Substitutions in a minibinder against an ImmA/IrrE family metallo-endopeptidase

The target is an ImmA/IrrE family metallo-endopeptidase from Streptococcus hyointestinalis.

Target sequence: MRKLKELSEEIKKLGITILYTDLPKSKGRHLDEDNLKVIFLDKSMDELTTINVLLHEFEHFKKEHRFNALASANYYYKLEAEAEKGRISYDIKHYTSSTPKEYWNTHQFLKHFNIDSRFEGYVDEEFKKLK

Starting binder: MSYEELIREFKETINEAGRVKKELKREERKVRKSRTKRTVRRYKKVRRKMRRLLEKGILLFMIIQAGTSDPKRLKELSEWMFRKIGIAES

Backbone model:
């Protein structure tokens, strides 16, 4: 799909390096140290998964998330939820622009984009805003 | 540079980055407690050192990856690097 290439080029224009490698136990990671910005992606993922992981990691840069001193587990989980919502918002924009309103379906959306059910309420509210 | 020398240089670079990261955290706290020209200058000096070590480590890792065909070895090296420099799982 052209969208991964286009997304990757947009991110690279911002000075962020995208590095594909073999990652243990995770699909993506990010490094943000002053003038050094890197997104690590697991190279064994399919294209849709790669797009969603890349969007998630990119959200950490957009929101300037800092993990240098993990103050608490709650803070870490808050930042991860913020990044995931940002990725979900991107997917919502794509889905709603290509799907007629009468066919919008939250549960089908969550399943298609591999989104945890804890975000069901967030997706419902976003669909309502767009109607 | 031989593969063994490349691995050794990579590990030395990442180990030093880990030590400098601890120093950077200390200097960051000093700036938060007292933002002066002196504390900011010291913080920036350590931050530049950290950035240079990370740049070198990332470059070396990319070269190692190009010369390594074993995915298990690459996973071990990347996990080790991420733990040393404190890159959290996302």
């Amino acid at each position: 799909m052209r969208k991964l290439k286009e997304l990757s080029e947009e991110i690279k224009k911002l000075g962020i390096t995208i590095l594909y490698t073999d990652l243990p136990k995770s699909k993506g990671r990010h490094l943000d140290e002053d003038n050094l910005k890197v997104i690590f992606l697991d190279k064994s993922m399919d294209e849709l998964t790669t797009i969603n992981v890349l969007l998630h990691e990119f959200e950490h840069f957009k929101k300037e998330h800092r993990f240098n001193a993990l103050a608490s587990a709650n803070y870490y989980y808050k930042l991860e939820a913020e990044a995931e919502k940002g990725r979900i918002s991107y997917d919502i924009k794509h889905y709603t622009s290509s799907t007629p309103k009468e066919y919008w379906n939250t549960h089908q959306f969550l399943k298609h984009f591999n989104i945890d059910s804890r975000f069901e309420g967030y997706v419902d509210e976003e669909f309502k805003k767009l109607k | 540079m031989s593969y063994e020398e490349l691995i050794r240089e990579f590990k030395e670079t990442i180990n030093e980055a880990g030590r400098v990261k601890k120093e950077l955290k200390r200097e960051e706290r000093k700036v938060r407690k007292s933002r002066t020209k002196r504390t900011v200058r010291r913080y920036k000096k350590v931050r530049r050192k950290m950035r240079r070590l990370l740049e070198k480590g990332i470059l070396l890792f990319m070269i190692i990856q190009a010369g390594t065909s074993d995915p298990k070895r690459l996973k071990e090296l990347s996990e080790w690097m991420f733990r040393k420099i404190g890159i959290a799982e996302s």

All structures and binding effects here are predictions from computer-modelled interfaces, not measurements.

Is the binder substitution A88P a predicted gain or loss over the starting design?

Prediction: A gain. Ala88, in the binder's tail, only grazes target Arg29, whereas proline packs against target Phe67. Its ring may also stiffen the tail in a useful shape. This mutant becomes the baseline, the best design so far, on which further substitutions are made.

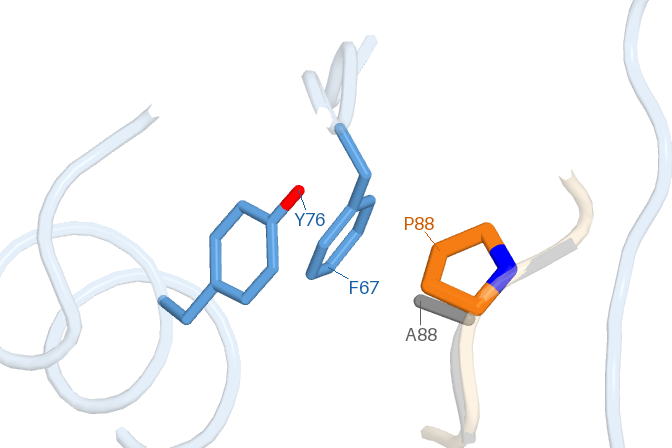
A88P beside target Phe67 and Tyr76, with the old side chain gray, the new one orange and target residues blue. Each close-up shows one of several predicted models, with close polar atoms joined by dashes; only those that persist from model to model count as bonds in the text.

True or false: R47D/M81F is expected to bind less tightly than the baseline.

Prediction: True, by a wide margin, and no reliable pose emerges. Binder Arg47, in helix 2, forms a salt bridge with target Asp34, which aspartate would probably repel. Binder Met81, in helix 3, only brushes target Phe40. Either substitution could be responsible, and neither is kept.

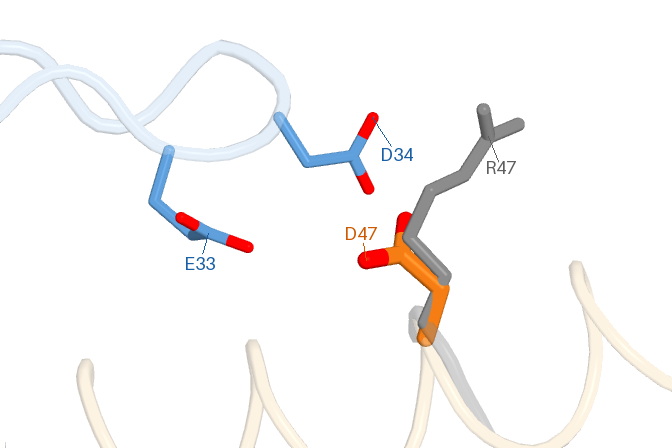
R47D laid onto the earlier design's pose, near target Glu33 and Asp34.

Does I58V/P88Y push predicted affinity up or down?

Prediction: Far down, with no dependable pose. Binder Ile58, in helix 2, lightly touches a hydrophobic patch of target Leu31, Leu36, Val38 and Phe40. Valine may fall short of it, while tyrosine removes the proline that rests on target Phe67. The baseline stands.

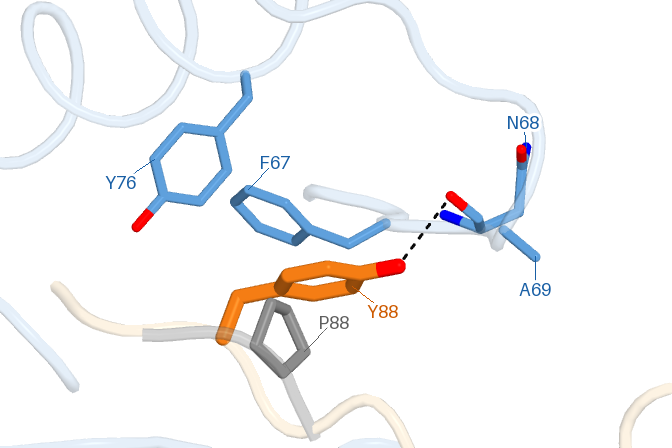
P88Y near target Phe67, Asn68, Ala69 and Tyr76.

Would you expect a gain or a loss from M62V/F82E?

Prediction: A large loss, and the binder cannot be placed with confidence. In the baseline, Met62 in helix 2 packs against target Leu19, and Phe82 in helix 3 against target Leu23, Arg29 and Phe40. Shortening one and charging the other plausibly spoils this largely nonpolar packing. Both are discarded.

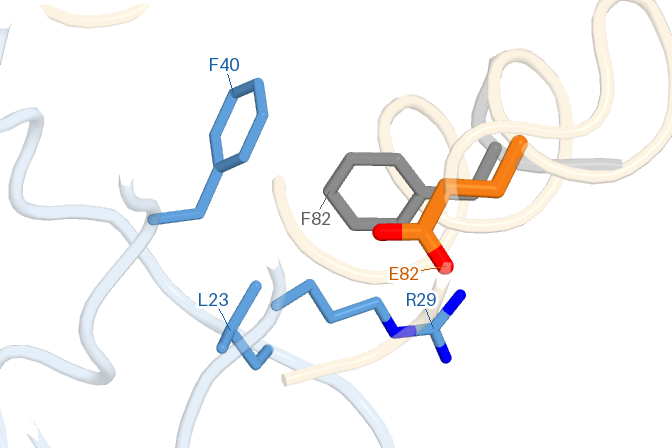
F82E laid onto the earlier design's pose, among target Leu23, Arg29 and Phe40.

True or false: P71S/E89P weakens predicted binding.

Prediction: False; it binds much more tightly. In helix 3, Ser71 hydrogen-bonds to target Asp22, which proline hardly reached. In the tail, position 89 gives up a salt bridge with target Arg29, but Pro89 packs against that residue and makes a backbone hydrogen bond to target Tyr76. Binder Ser90 also gains a backbone bond with target Gly28, and binder Glu79 a salt bridge with target Lys25. The credit cannot be divided, and both substitutions enter the baseline.

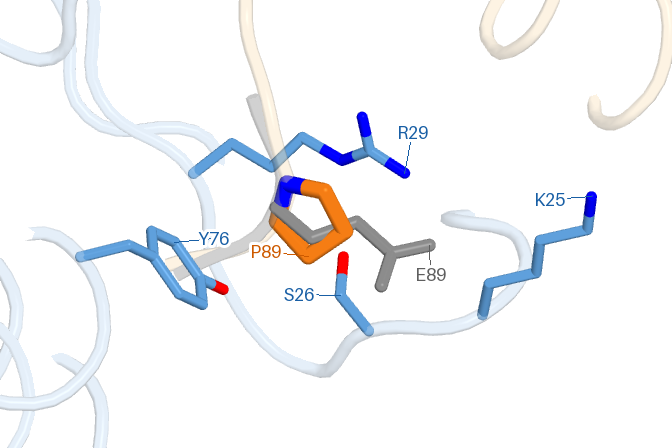
E89P with target Lys25, Ser26, Arg29 and Tyr76.

Which way does I87N/S90T move computed affinity?

Prediction: Sharply down. Binder Ile87 packs against target Arg29 and Leu31; asparagine trades this for hydrogen bonds to target His30 and contact with Phe67. At the binder's terminus, threonine still bonds to target Gly28 and Glu57 but loses serine's bonds to His30 and His56. The new polar contacts apparently fail to compensate, and the mutant is dropped.

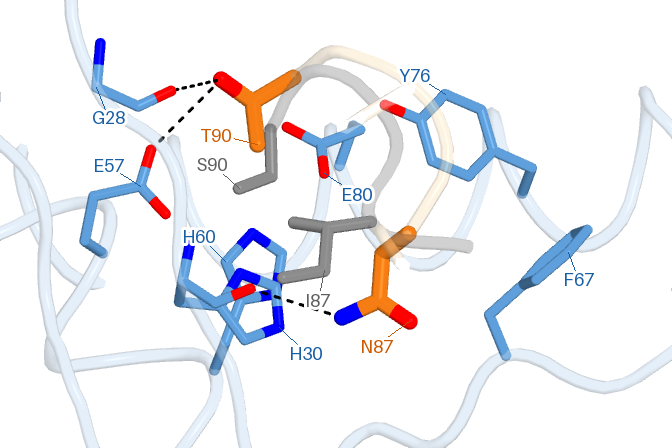
S90T and I87N with target Gly28, His30, Glu57, His60, Phe67, Tyr76 and Glu80.

Is F82L/S90Q likely to be a gain or a loss?

Prediction: A heavy loss, without a credible pose. Leucine removes the aromatic ring lying against target Leu23, Arg29 and Phe40, and glutamine may be too long for serine's hydrogen bonds to target His30 and Glu57. Neither is retained.

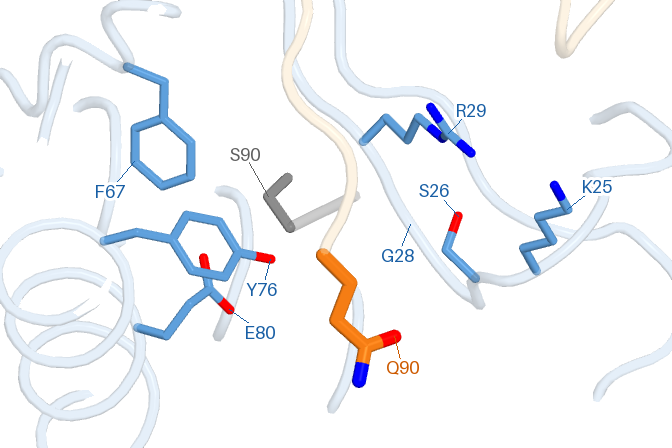
S90Q laid onto the earlier design's pose, with target Lys25, Ser26, Gly28, Arg29, Phe67, Tyr76 and Glu80.

True or false: I58M binds less tightly than the baseline in the model.

Prediction: True, and greatly so. Methionine packs against target Phe40, where isoleucine lightly touches the wider hydrophobic patch, but binder Leu54 loses its packing on target Leu31. Isoleucine's particular shape may seat helix 2 better, so it stays.

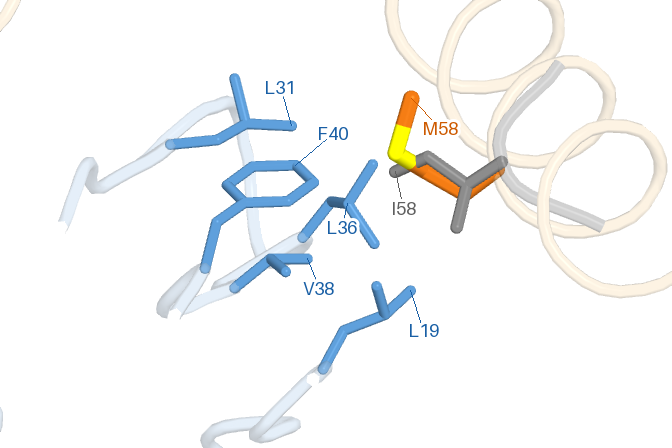
I58M facing target Leu19, Leu31, Leu36, Val38 and Phe40.

Does P89L/S90E raise or lower expected affinity?

Prediction: It lowers it greatly, and no reliable pose is found. Leucine lacks the rigidity of the proline lying against target Arg29, and glutamate brings negative charge to a position that bonds to target Glu57. Either could unseat the tail. The baseline is unchanged.

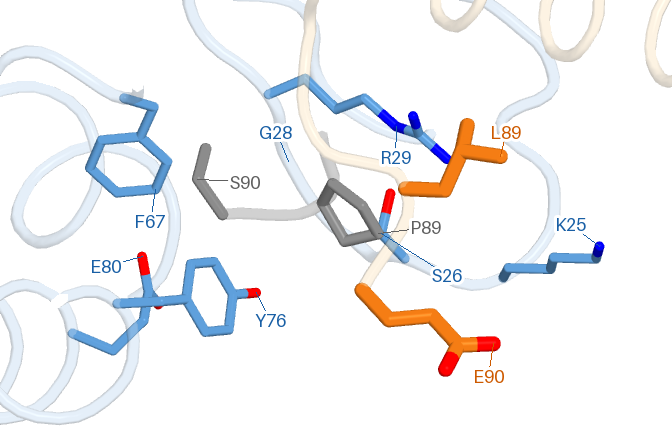
S90E and P89L laid onto the earlier design's pose, with target Lys25, Ser26, Gly28, Arg29, Phe67, Tyr76 and Glu80.

Is R48K a gain or a loss for predicted binding?

Prediction: Seemingly neither. Both side chains are positive, and from this position in helix 2 both merely skim target Asp34, so little is at stake. The baseline keeps Arg48.

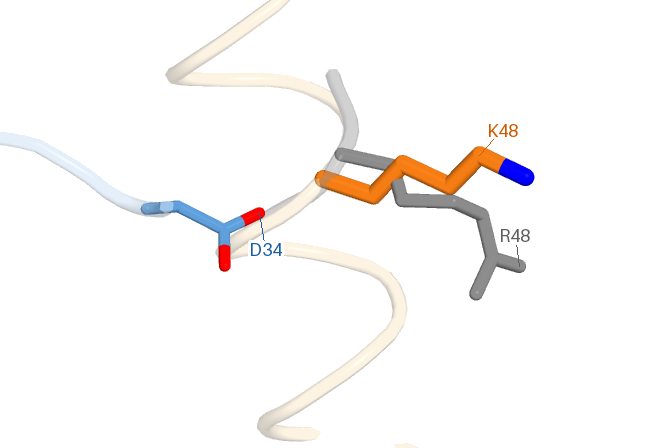
R48K near target Asp34.

True or false: F82L alone reduces modelled binding.

Prediction: True, severely, and no trustworthy pose remains. This substitution is thus damaging even without S90Q. Hydrophobicity seems insufficient here: target Leu23, Arg29 and Phe40 appear to need the size and flat shape of phenylalanine, which is kept.

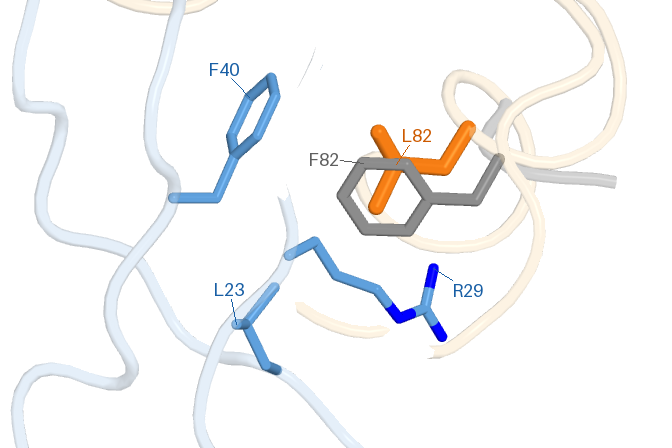
F82L among target Leu23, Arg29 and Phe40.

Does S78V send predicted affinity up or down?

Prediction: Far down. Binder Ser78, in helix 3, hydrogen-bonds to the backbone of target Asp22. Valine has no hydroxyl and packs against target Pro24 instead. The tail's contacts also shift, with binder Ser90 losing its bond to target Gly28. The small hydroxyl probably helps position this whole segment, and serine stays.

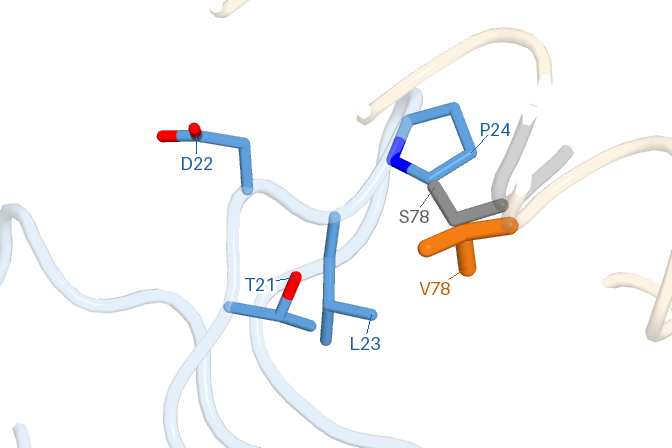
S78V beside target Thr21, Asp22, Leu23 and Pro24.

Would you expect F82Y/P88A to help or hurt binding?

Prediction: It hurts badly, leaving no convincing pose. Tyrosine adds a hydroxyl that may fit poorly among target Leu23, Arg29 and Phe40, while alanine undoes the earlier favorable change beside target Phe67. Their shares are unknown, and neither is adopted.

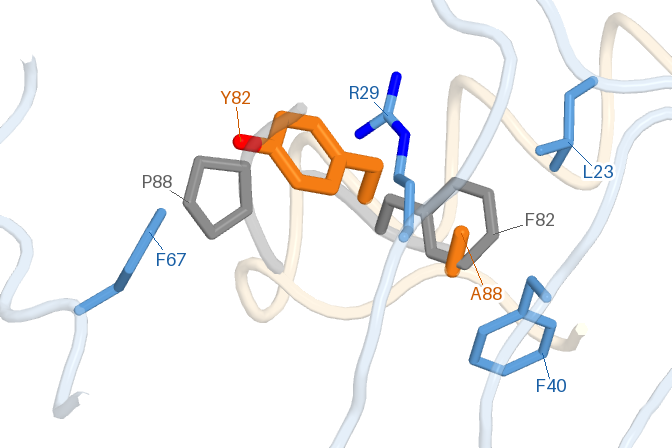
F82Y and P88A laid onto the earlier design's pose, with target Leu23, Arg29, Phe40 and Phe67.

True or false: S90Y is predicted to bind less tightly than the baseline.

Prediction: True, far less. Binder Ser90 hydrogen-bonds to target Gly28, His30, His56 and Glu57. Tyrosine gives these up and packs against target Glu80, and binder Pro89 loses its bond to target Tyr76. This polar site seems to suit a very small residue, consistent with the threonine, glutamine and glutamate mutants. Ser90 remains.

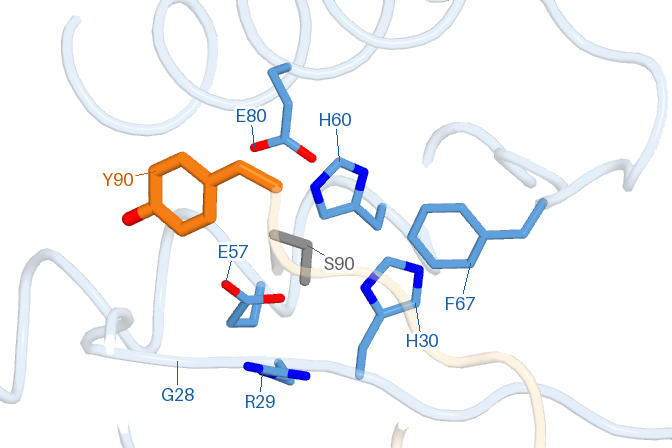
S90Y with target Gly28, Arg29, His30, Glu57, His60, Phe67 and Glu80.

Which way does L74M/I87D shift computed affinity?

Prediction: Steeply down. At position 74 in helix 3, methionine grazes target Asp22 just as leucine does. Asp87 keeps the backbone bond to target Arg29 but exchanges packing on Arg29 and Leu31 for Phe67, and the tail loses bonds to target Gly28, His30 and Tyr76. Position 87 is the likelier cause, though it is not changed alone. The baseline holds.

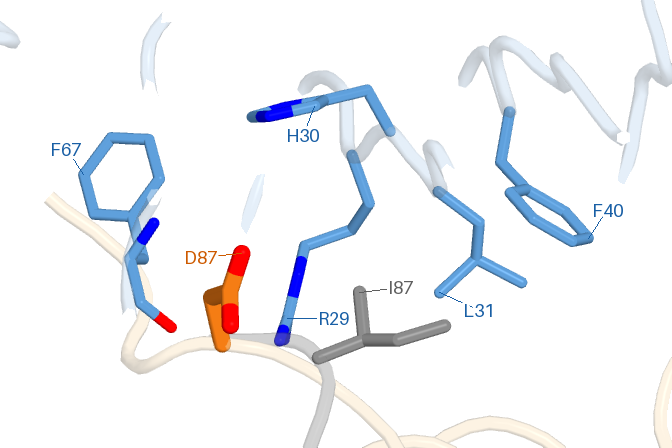
I87D with target Arg29, His30, Leu31, Phe40 and Phe67.

Is S71P/P88Y a predicted gain or loss?

Prediction: A large loss. Binder Tyr88 packs against target Phe67, Asn68 and Ala69 and bonds to the Ala69 backbone, so added contact is no guarantee of improvement. Reverting position 71 removes the hydrogen bond to target Asp22, and replacing Pro88 may loosen the tail. Either could matter, and both are rejected.

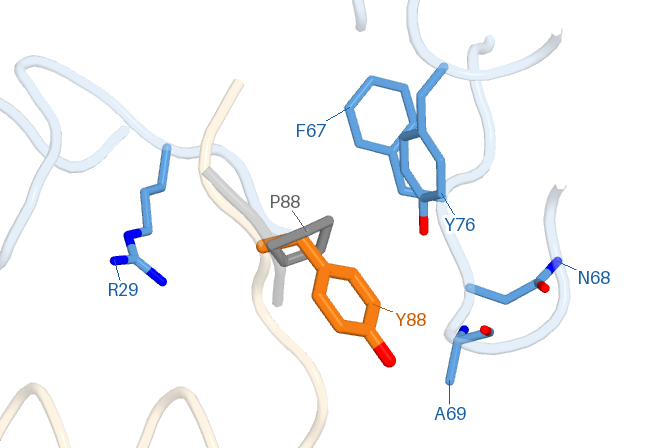
P88Y with target Arg29, Phe67, Asn68, Ala69 and Tyr76.

True or false: R47F weakens binding in the model.

Prediction: True, by a lot. Phenylalanine still packs against target Asp34 but cannot form the salt bridge, and binder Leu54 loses its packing on target Leu31. Together with the aspartate mutant, this suggests that positive charge matters at position 47. Arginine is retained.

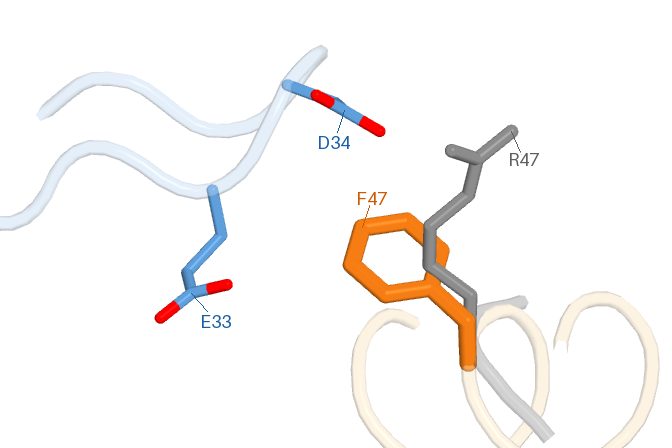
R47F near target Glu33 and Asp34.

Does M50L/L74H push expected affinity up or down?

Prediction: Up. In helix 2, Leu50 packs against target Glu33 as methionine did. His74 hydrogen-bonds to target Asp22, which leucine scarcely touched, and binder Ser90 adds a backbone bond to target His60. A polar partner for Asp22 is a plausible explanation, although neither substitution is tested alone. Both join the baseline.

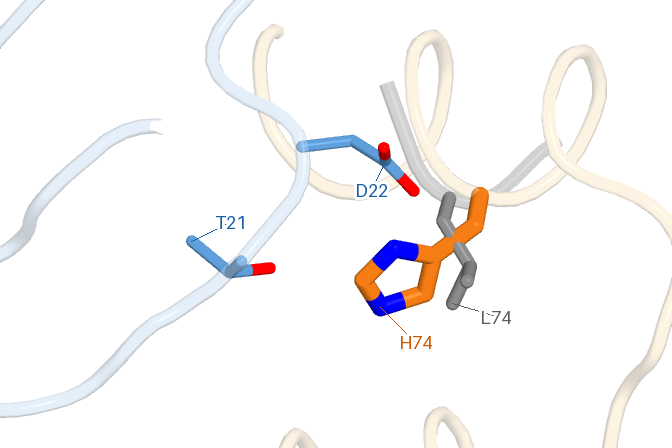
L74H beside target Thr21 and Asp22.

The best design overall carries M50L/P71S/L74H/A88P/E89P. It has a confidently modelled interface and is predicted to bind far better than the starting binder.

Final binder: MSYEELIREFKETINEAGRVKKELKREERKVRKSRTKRTVRRYKKVRRKLRRLLEKGILLFMIIQAGTSDSKRHKELSEWMFRKIGIPPS

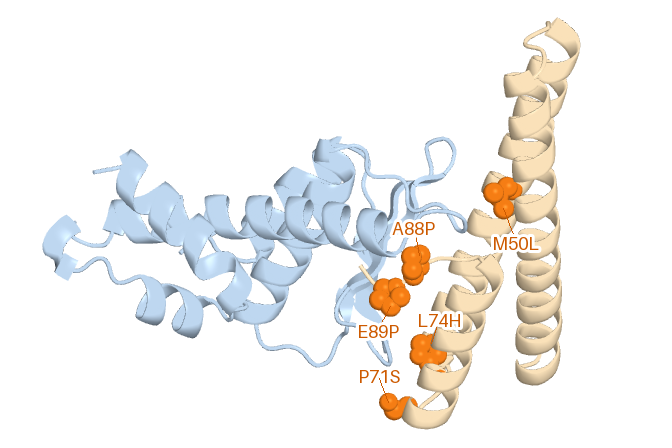
The whole final complex, with the target pale blue, the binder pale orange and side chains that differ from the start as orange spheres.

For this target, the predictions favor a binder whose helix 2 offers a positive Arg47 to target Asp34 and sets Ile58 against the hydrophobic patch around target Phe40. On helix 3, they favor Phe82 against target Leu23, Arg29 and Phe40, and hydrogen-bonding side chains near target Asp22: Ser78 most clearly, with Ser71 and His74 supported only by paired substitutions. In the tail, they favor Pro88 on target Phe67, probably a nonpolar Ile87 and a rigid Pro89 along target Arg29, and a small terminal Ser90 bonding to target Gly28, His30, His56, Glu57 and His60.

The predictions argue against removing the charge at binder position 47 or the hydroxyl at 78, enlarging residue 90, and probably making 87 polar. At positions 58 and 82, even similar hydrophobic replacements fare poorly.